The binder covers a patch of loops and short helical stretches on bacterial chloramphenicol 3-O phosphotransferase. This surface is rich in arginines, with a tryptophan, an isoleucine and a proline offering nonpolar footholds among the charges.

Target sequence: MSTVVILNGVPRSGKSSIARAIQENFDDVWLNLGVDVFQTATPASRQPGIGLRPGGERPDLEDYVATAYRAMFASIAAHAQRGLNVVTDVGLHDDYSAPLAIRRAAAEILNGLPVLFVGVRCPVDVVRQRRRDTWGGTGVAGVTDAGGQAGVSGTGNLPGSTAGTRTDDPVMRWERAVHSPRRYDLEVDTSRLTPQECAERIAAHLRTATSLSSAAPLGSARPTPSATPTPSAAAPPSAFFDLS

Starting minibinder, 75 residues: GITLEEVVAQVRRMIEAGPNPIDEVLELLVRALNSGITLLELYQEFQRHFPEYRNDLEELVDEAHWKVEQERAAR

The two are predicted to dock like this:
């Protein structure tokens, strides 16, 4: 059974460096099928640009954004169903001109697959410094790579969200919009952990989830009561599917 | 005020002049927004003219816009 790791965080939070560390250091092959894939496939003149950011400033692009995200998650599901492990770096949010329901659609598309929903945290003051230290996408100052910061996100606004208030600076607006799903399976702080350390935390979590989710083959007699029936022996559903 | 065409020309020169033009571009964008150039106009022109810097430039437009709004709130 293949796994989907969703790295959710703001631009400059270090998501792409973590995805690269996963691809370089895990024993299995991991494909990066994040937002950069549909950006690269989109003609440069038609890329949504600001239509991906919180604020809803390009309602004319939101149909494309919603469609592209749904296609991206459908592609991820198809790969995982065929036995390929996928990491996807995203900045999911709901702060568009109208709800796009991208997170809900993604949860429906990925239903039944093993998903790990990872919150990639970085203090806002560190994010601000990274924005200044990295120009043109090259982190030459030794800071966490700005990759995966295509400003990408695609969740429509949820009721009760403080969408795009003008009192938030751009970094705070991203932080609020992206992390509105406040429950993750795992959170990592890239100001305290290297990309490799973040990847190792993810690997450890996956080893634990795999051990807990191992099941007897279908058609086997169910184990006798000597197998502890405690819920802690079974992997809990990913927080990604908790849309409440 | 400064025109959108002048903004694009100045951004091009700033990019060509040095490896990190962030502060100079930011000051220019604050002036552009105060002159009535819109966020959308800047985003569209930067996507058209500077695709390899689009993410960097769009982030600076957002920061400049926030600075202009802070100045208005401070009177």
């Amino acid at each position: 059974m293949s796994t989907v790791v969703i790295l959710n965080g703001v631009p400059r939070s270090g998501k792409s460096s973590i995805a690269r560390a996963i691809q370089e250091n895990f024993d299995d092959v991991w494909l990066n099928l994040g937002v950069d894939v549909f950006q690269t496939a989109t003609p440069a003149s038609r890329q949504p640009g600001i239509g991906l950011r919180p604020g809803g400033e390009r309602p004319d692009l939101e149909d494309y954004v919603a469609t592209a995200y749904r296609a991206m998650f459908a592609s991820i599901a198809a790969h995982a169903q065929r036995g390929l492990n996928v990491v996807t770096d995203v900045g999911l949010h709901d702060d568009y001109s109208a709800p796009l329901a991208i997170r809900r659609a993604a949860a429906e598309i990925l239903n039944g697959l093993p998903v790990l929903f990872v919150g990639v945290r970085c203090p806002v003051d560190v994010v601000r410094q990274r924005r200044r230290d990295t120009w043109g996408g090259t982190g030459v100052a030794g800071v966490t790579d700005a990759g995966g910061q295509a400003g990408v996100s695609g969740t429509g606004n949820l009721p009760g969200s403080t969408a795009g208030t003008r009192t938030d600076d751009p970094v705070m607006r991203w932080e609020r919009a992206v992390h509105s799903p406040r429950r993750y399976d795992l959170e990592v702080d890239t100001s305290r952990l290297t990309p490799q350390e973040c990847a190792e935390r993810i690997a450890a979590h996956l080893r634990t989830a795999t051990s807990l989710s191992s099941a007897a083959p279908l058609g086997s007699a169910r184990p006798t009561p000597s197998a502890t029936p405690t819920p802690s022996a079974a992997a809990p559903p990913s927080a990604f599917f908790d849309l409440s | 005020g400064i025109t959108l065409e002048e903004v694009v020309a100045q951004v091009r020169r700033m990019i060509e002049a040095g490896p990190n033009p962030i502060d100079e571009v930011l000051e220019l964008l604050v002036r552009a927004l105060n002159s009535g150039i819109t966020l959308l106009e800047l985003y569209q022109e930067f996507q058209r003219h500077f695709p390899e810097y689009r993410n960097d430039l769009e982030e600076l437009v957002d920061e400049a816009h926030w600075k202009v709004e802070q100045e208005r709130a401070a009177r």

Every structure and outcome here reflects a model's prediction of the interface, not a laboratory measurement. Each mutant is made from the working design, the best so far, and compared with it.

## Mutant 1

Binder I22, in helix 2, rests against target R132 and W135. In helix 3, L39 has no steady target contact and Q47 hydrogen-bonds to the backbone of target A44. What does I22→P/L39→M/Q47→R do?

Prediction: The mutant ranks worse and cannot be placed confidently. Proline may disturb the packing at the start of helix 2, but its effect is not isolated.

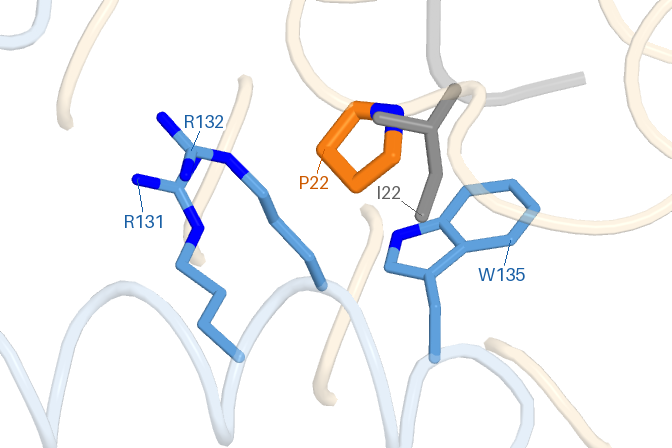
I22→P near target R131, R132 and W135, with the old side chain gray, the new one orange and target residues blue. In every panel, a dashed line is a polar contact in that particular model; the text counts only contacts that most of the models share.

## Mutant 2

Binder Y43 touches target I50 and hydrogen-bonds to R53, while D62, in helix 4, pairs with target R53 and touches P170. How does Y43→F/D62→K fare?

Prediction: It ranks about the same and is not kept. In a shifted pose, F43 still touches target I50, K62 forms a salt bridge with target E57, and binder E59 picks up R53. The new pairings may offset those lost.

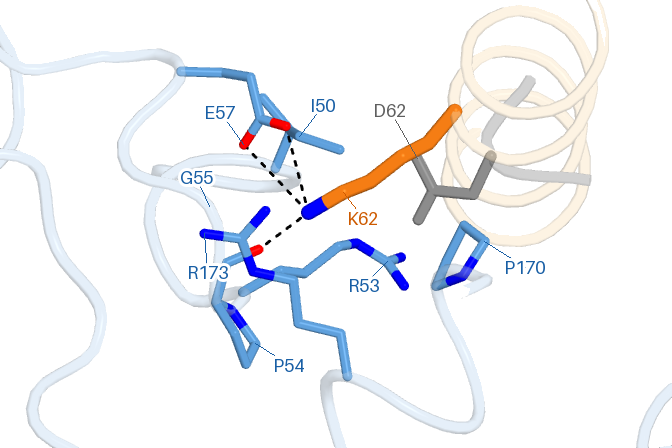
D62→K with target I50, R53, E57 and P170.

## Mutant 3

In the binder's loops, N20 hydrogen-bonds to the backbone of target R132, and Y53 lies against target W135 and G136. Binder E69, in helix 4, has no steady partner. What follows from N20→S/Y53→F/E69→S?

Prediction: The combination ranks worse, with no reliable placement. Serine may be too short to keep N20's bond, though any of the mutations could be responsible.

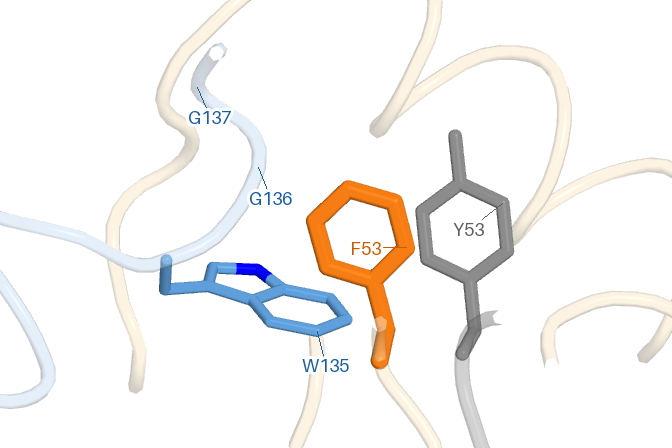
Y53→F beside target W135, G136 and G137.

## Mutant 4

Binder I15, in helix 1, leans on target W135. What happens with I15→F?

Prediction: This ranks worse, and the pose becomes uncertain. Both side chains are hydrophobic, so the likely problem is the bulk or shape of the ring.

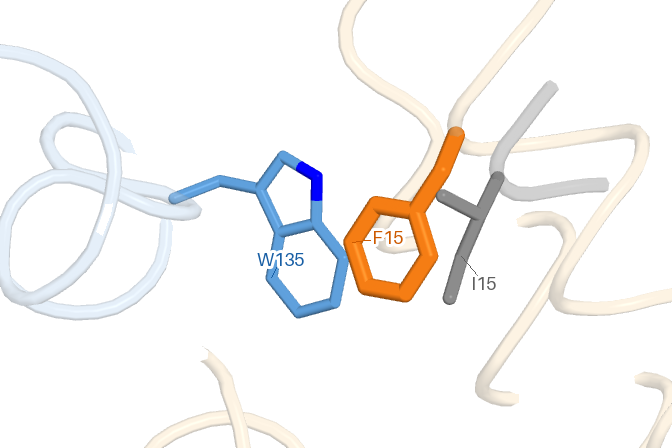
I15→F beside target W135.

## Mutant 5

Binder E59, in helix 4, forms salt bridges with target R12 and R131. How does E59→H compare?

Prediction: Histidine ranks worse and yields no trustworthy pose. Being mostly neutral, it probably cannot replace a negative charge between arginines.

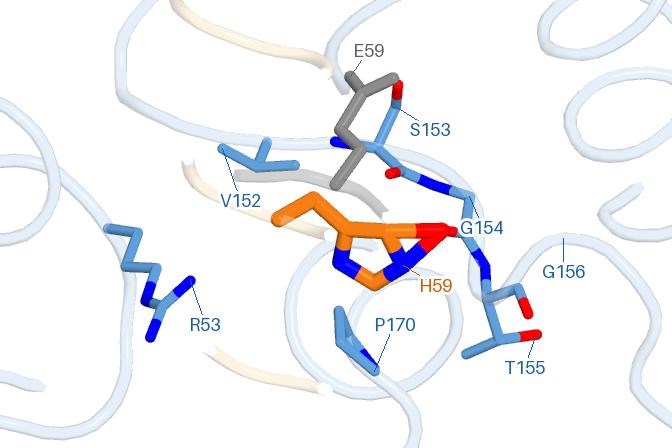
E59→H with target R53, P170 and the stretch from V152 to G156.

## Mutant 6

What about Y43→R, replacing the helix 3 tyrosine that meets target I50 and R53?

Prediction: It ranks worse, without a dependable placement. Phenylalanine is tolerated in mutant 2, which suggests that losing the ring, or adding positive charge near R53, matters more than losing the hydroxyl.

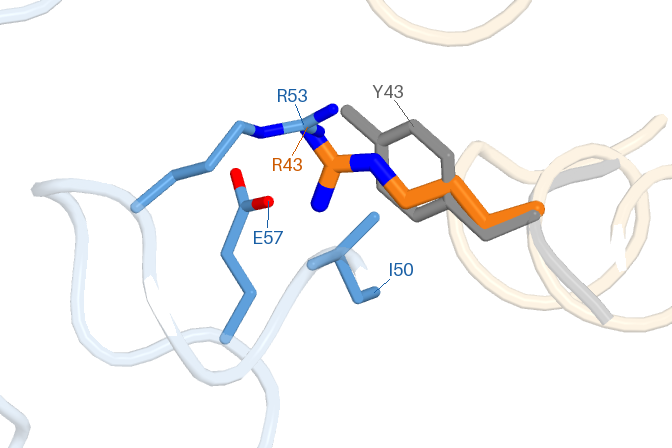
Y43→R laid onto the earlier design's pose, with target I50, R53 and E57.

## Mutant 7

Binder K67, late in helix 4, makes no consistent contact with the target. What does K67→W change?

Prediction: The mutant ranks better and becomes the working design. W67 lies along the target loop from L158 to S161, where its broad ring likely adds useful packing. As the pose shifts, binder E63 gains a salt bridge with target R166, and binder E58 loses its bridge to R53.

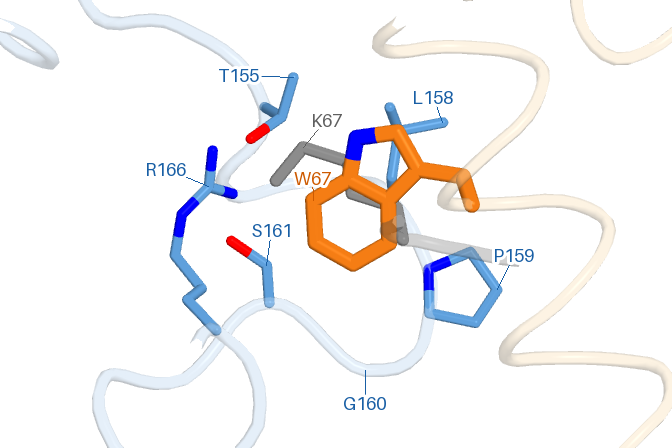
K67→W with target L158, P159, G160, S161 and R166.

## Mutant 8

Binder D23, in helix 2, forms a salt bridge with target R132. What is the effect of D23→N?

Prediction: It ranks far worse, and no convincing pose emerges. Asparagine has nearly the same shape as aspartate, so the negative charge appears to be what counts.

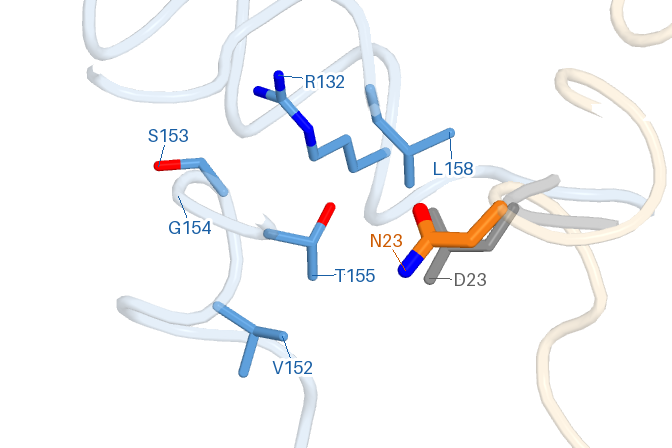
D23→N with target R132, T155 and L158.

## Mutant 9

Binder Y43 hydrogen-bonds to target R53, E59 pairs with target R12 and R131, and E63 with target R132 and R166. Where does Y43→G/E59→F/E63→K land?

Prediction: Far worse than the working design, with its placement unresolved. Removing acids and adding lysine probably suits these arginines poorly, and glycine may loosen helix 3. The individual costs cannot be separated.

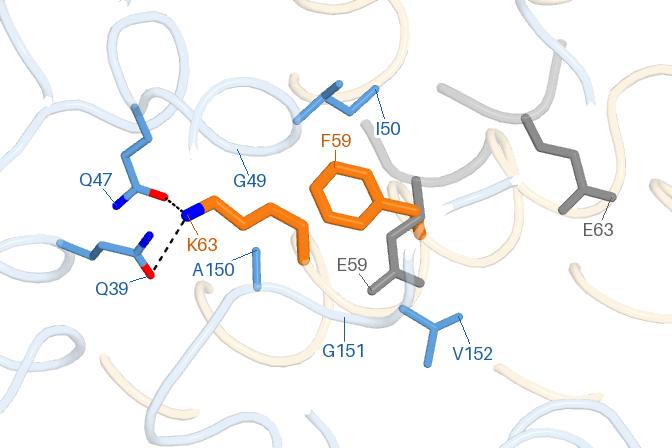
E59→F/E63→K with target Q39, Q47, I50 and V152.

## Mutant 10

Binder V25, in helix 2, has no steady hold on the target. How does V25→I fare?

Prediction: Isoleucine ranks better and is carried forward. It reaches target W135, while binder L60 loses touch with that ring. The extra carbon may give a snugger fit around the tryptophan.

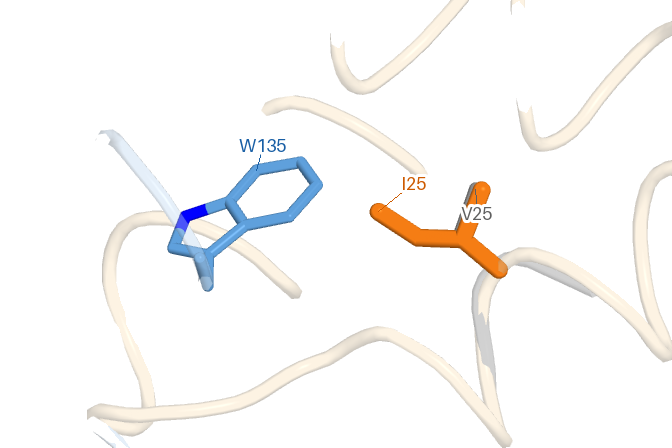
V25→I beside target W135.

## Mutant 11

Binder L39, in helix 3, still lacks a regular target partner. What does L39→K do?

Prediction: The design ranks far worse. K39 forms a salt bridge with target E57, but the pose shifts, and binder E63, W66 and W67 lose interactions with target R166, D168 and G160, respectively. In this sequence background, those losses may outweigh the gain.

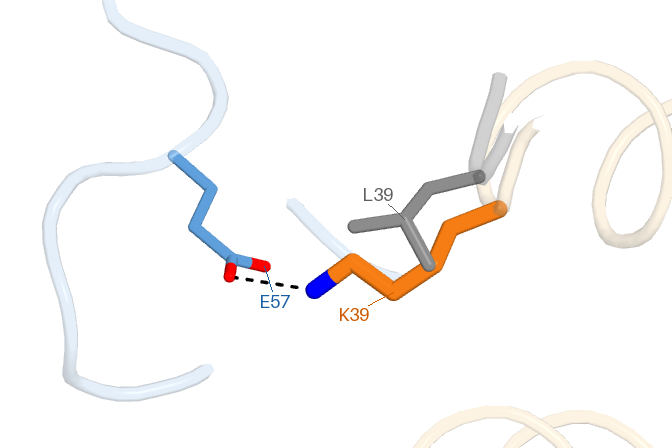
L39→K beside target E57.

## Mutant 12

In helix 4, binder E58 and D62 both pair with target R53 in the current pose, and D62 also touches P170. Binder L39 remains unpartnered. What comes of L39→K/E58→G/D62→P?

Prediction: Together they rank better, and all enter the working design. K39 pairs with target E57, which binder Y43 now also contacts. G58 only grazes target I50, and P62 sits against P170.

Since L39→K alone fares so poorly, the helix 4 changes seem to accommodate it, perhaps by removing acids near target E57. Glycine and proline usually destabilize helices, and the contacts do not fully explain the result.

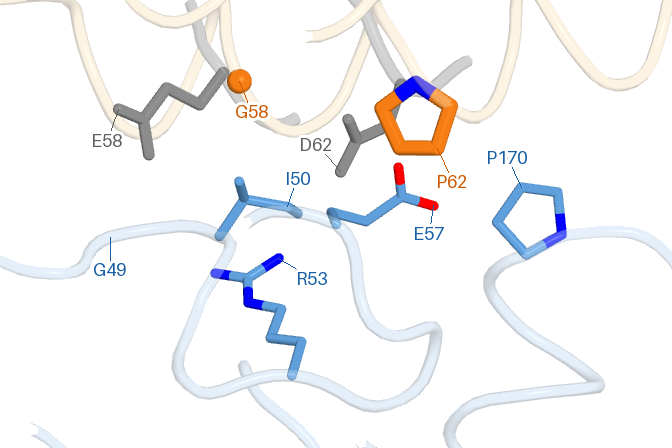
E58→G/D62→P with target I50, R53, E57 and P170.

## Mutant 13

Binder W67 now lies against target L158, G160, S161 and R166. How does W67→Y compare?

Prediction: The ranking is essentially level, so W67 stays. Tyrosine keeps the L158 contact and hydrogen-bonds to R166, which may compensate for its smaller ring.

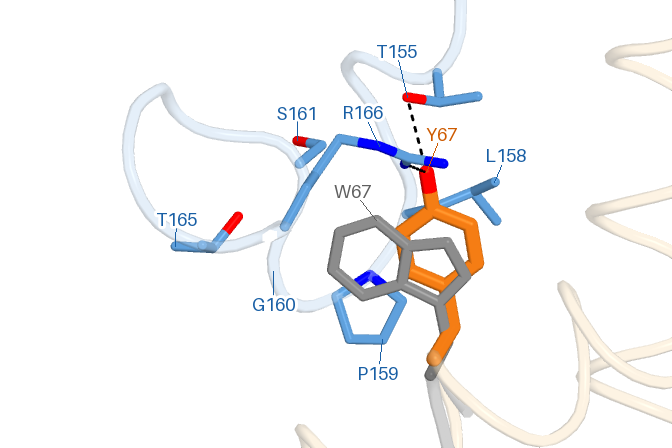
W67→Y with target L158, G160, S161 and R166.

## Mutant 14

Along helix 4, binder R54 hydrogen-bonds to target Q47, E59 pairs with target R12 and R53, and W66 covers target T165, R166 and D168 to P170. What happens with R54→H/E59→Y/W66→Q?

Prediction: This mutant ranks far worse and has no credible pose. Losing E59's charge and W66's broad packing are both plausible causes, though no mutation is isolated here.

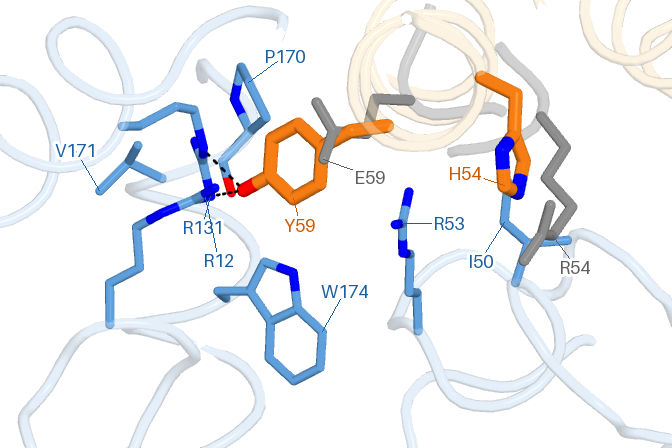
R54→H/E59→Y with target R12, R53, R131 and W174.

## Mutant 15

Binder Q44, in helix 3, just brushes target R58 and D60. Binder D56, in helix 4, pairs with target R12, touches W135 and hydrogen-bonds to the G136 backbone. What does Q44→K/D56→S do?

Prediction: It ranks better, and both mutations are kept. K44 remains peripheral, while S56 gives up R12 but retains the W135 and G136 contacts. Binder E59 regains a salt bridge and a backbone hydrogen bond with target R131. That may explain the gain, though neither mutation can be credited alone.

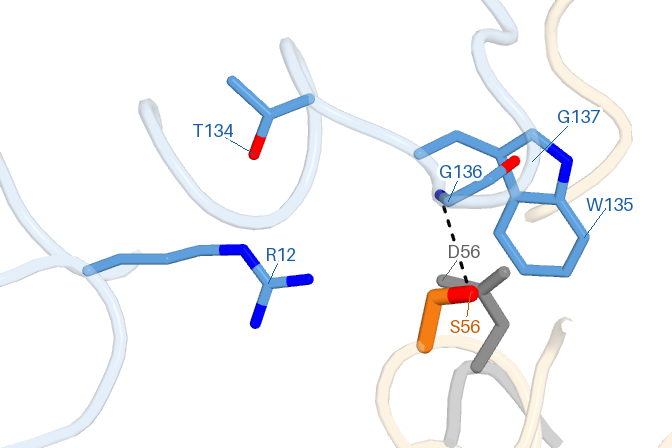
D56→S with target R12, W135 and G136.

## What the target wants

Mutant 15 is the best design overall. It carries V25→I/L39→K/Q44→K/D56→S/E58→G/D62→P/K67→W, ranks far better than the start and has a confidently predicted interface.

Final sequence: GITLEEVVAQVRRMIEAGPNPIDEILELLVRALNSGITKLELYKEFQRHFPEYRNSLGELVPEAHWWVEQERAAR

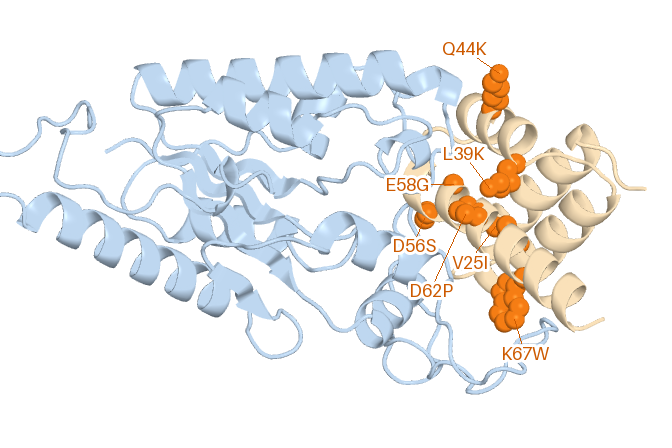
The final complex, with the target pale blue, the binder pale orange and side chains that differ from the start as orange spheres.

The predictions favor close nonpolar packing around target W135, supplied by binder I15, P21, I22, I25, Y53 and L57. They favor acids facing the target's arginines, most clearly binder D23 at R132 and binder E59 among R12, R53 and R131, with E63 alongside. Aromatic rings suit the remaining surfaces: binder Y43 against target I50, W66 over target D168 to P170, and tryptophan or tyrosine at binder position 67 against target L158.

They disfavor neutralizing binder positions 23 or 59, phenylalanine at 15 and arginine at 43. Lysine at 39 is favored only alongside the changes at 58 and 62, so a new salt bridge is best judged by what happens across the whole modelled interface.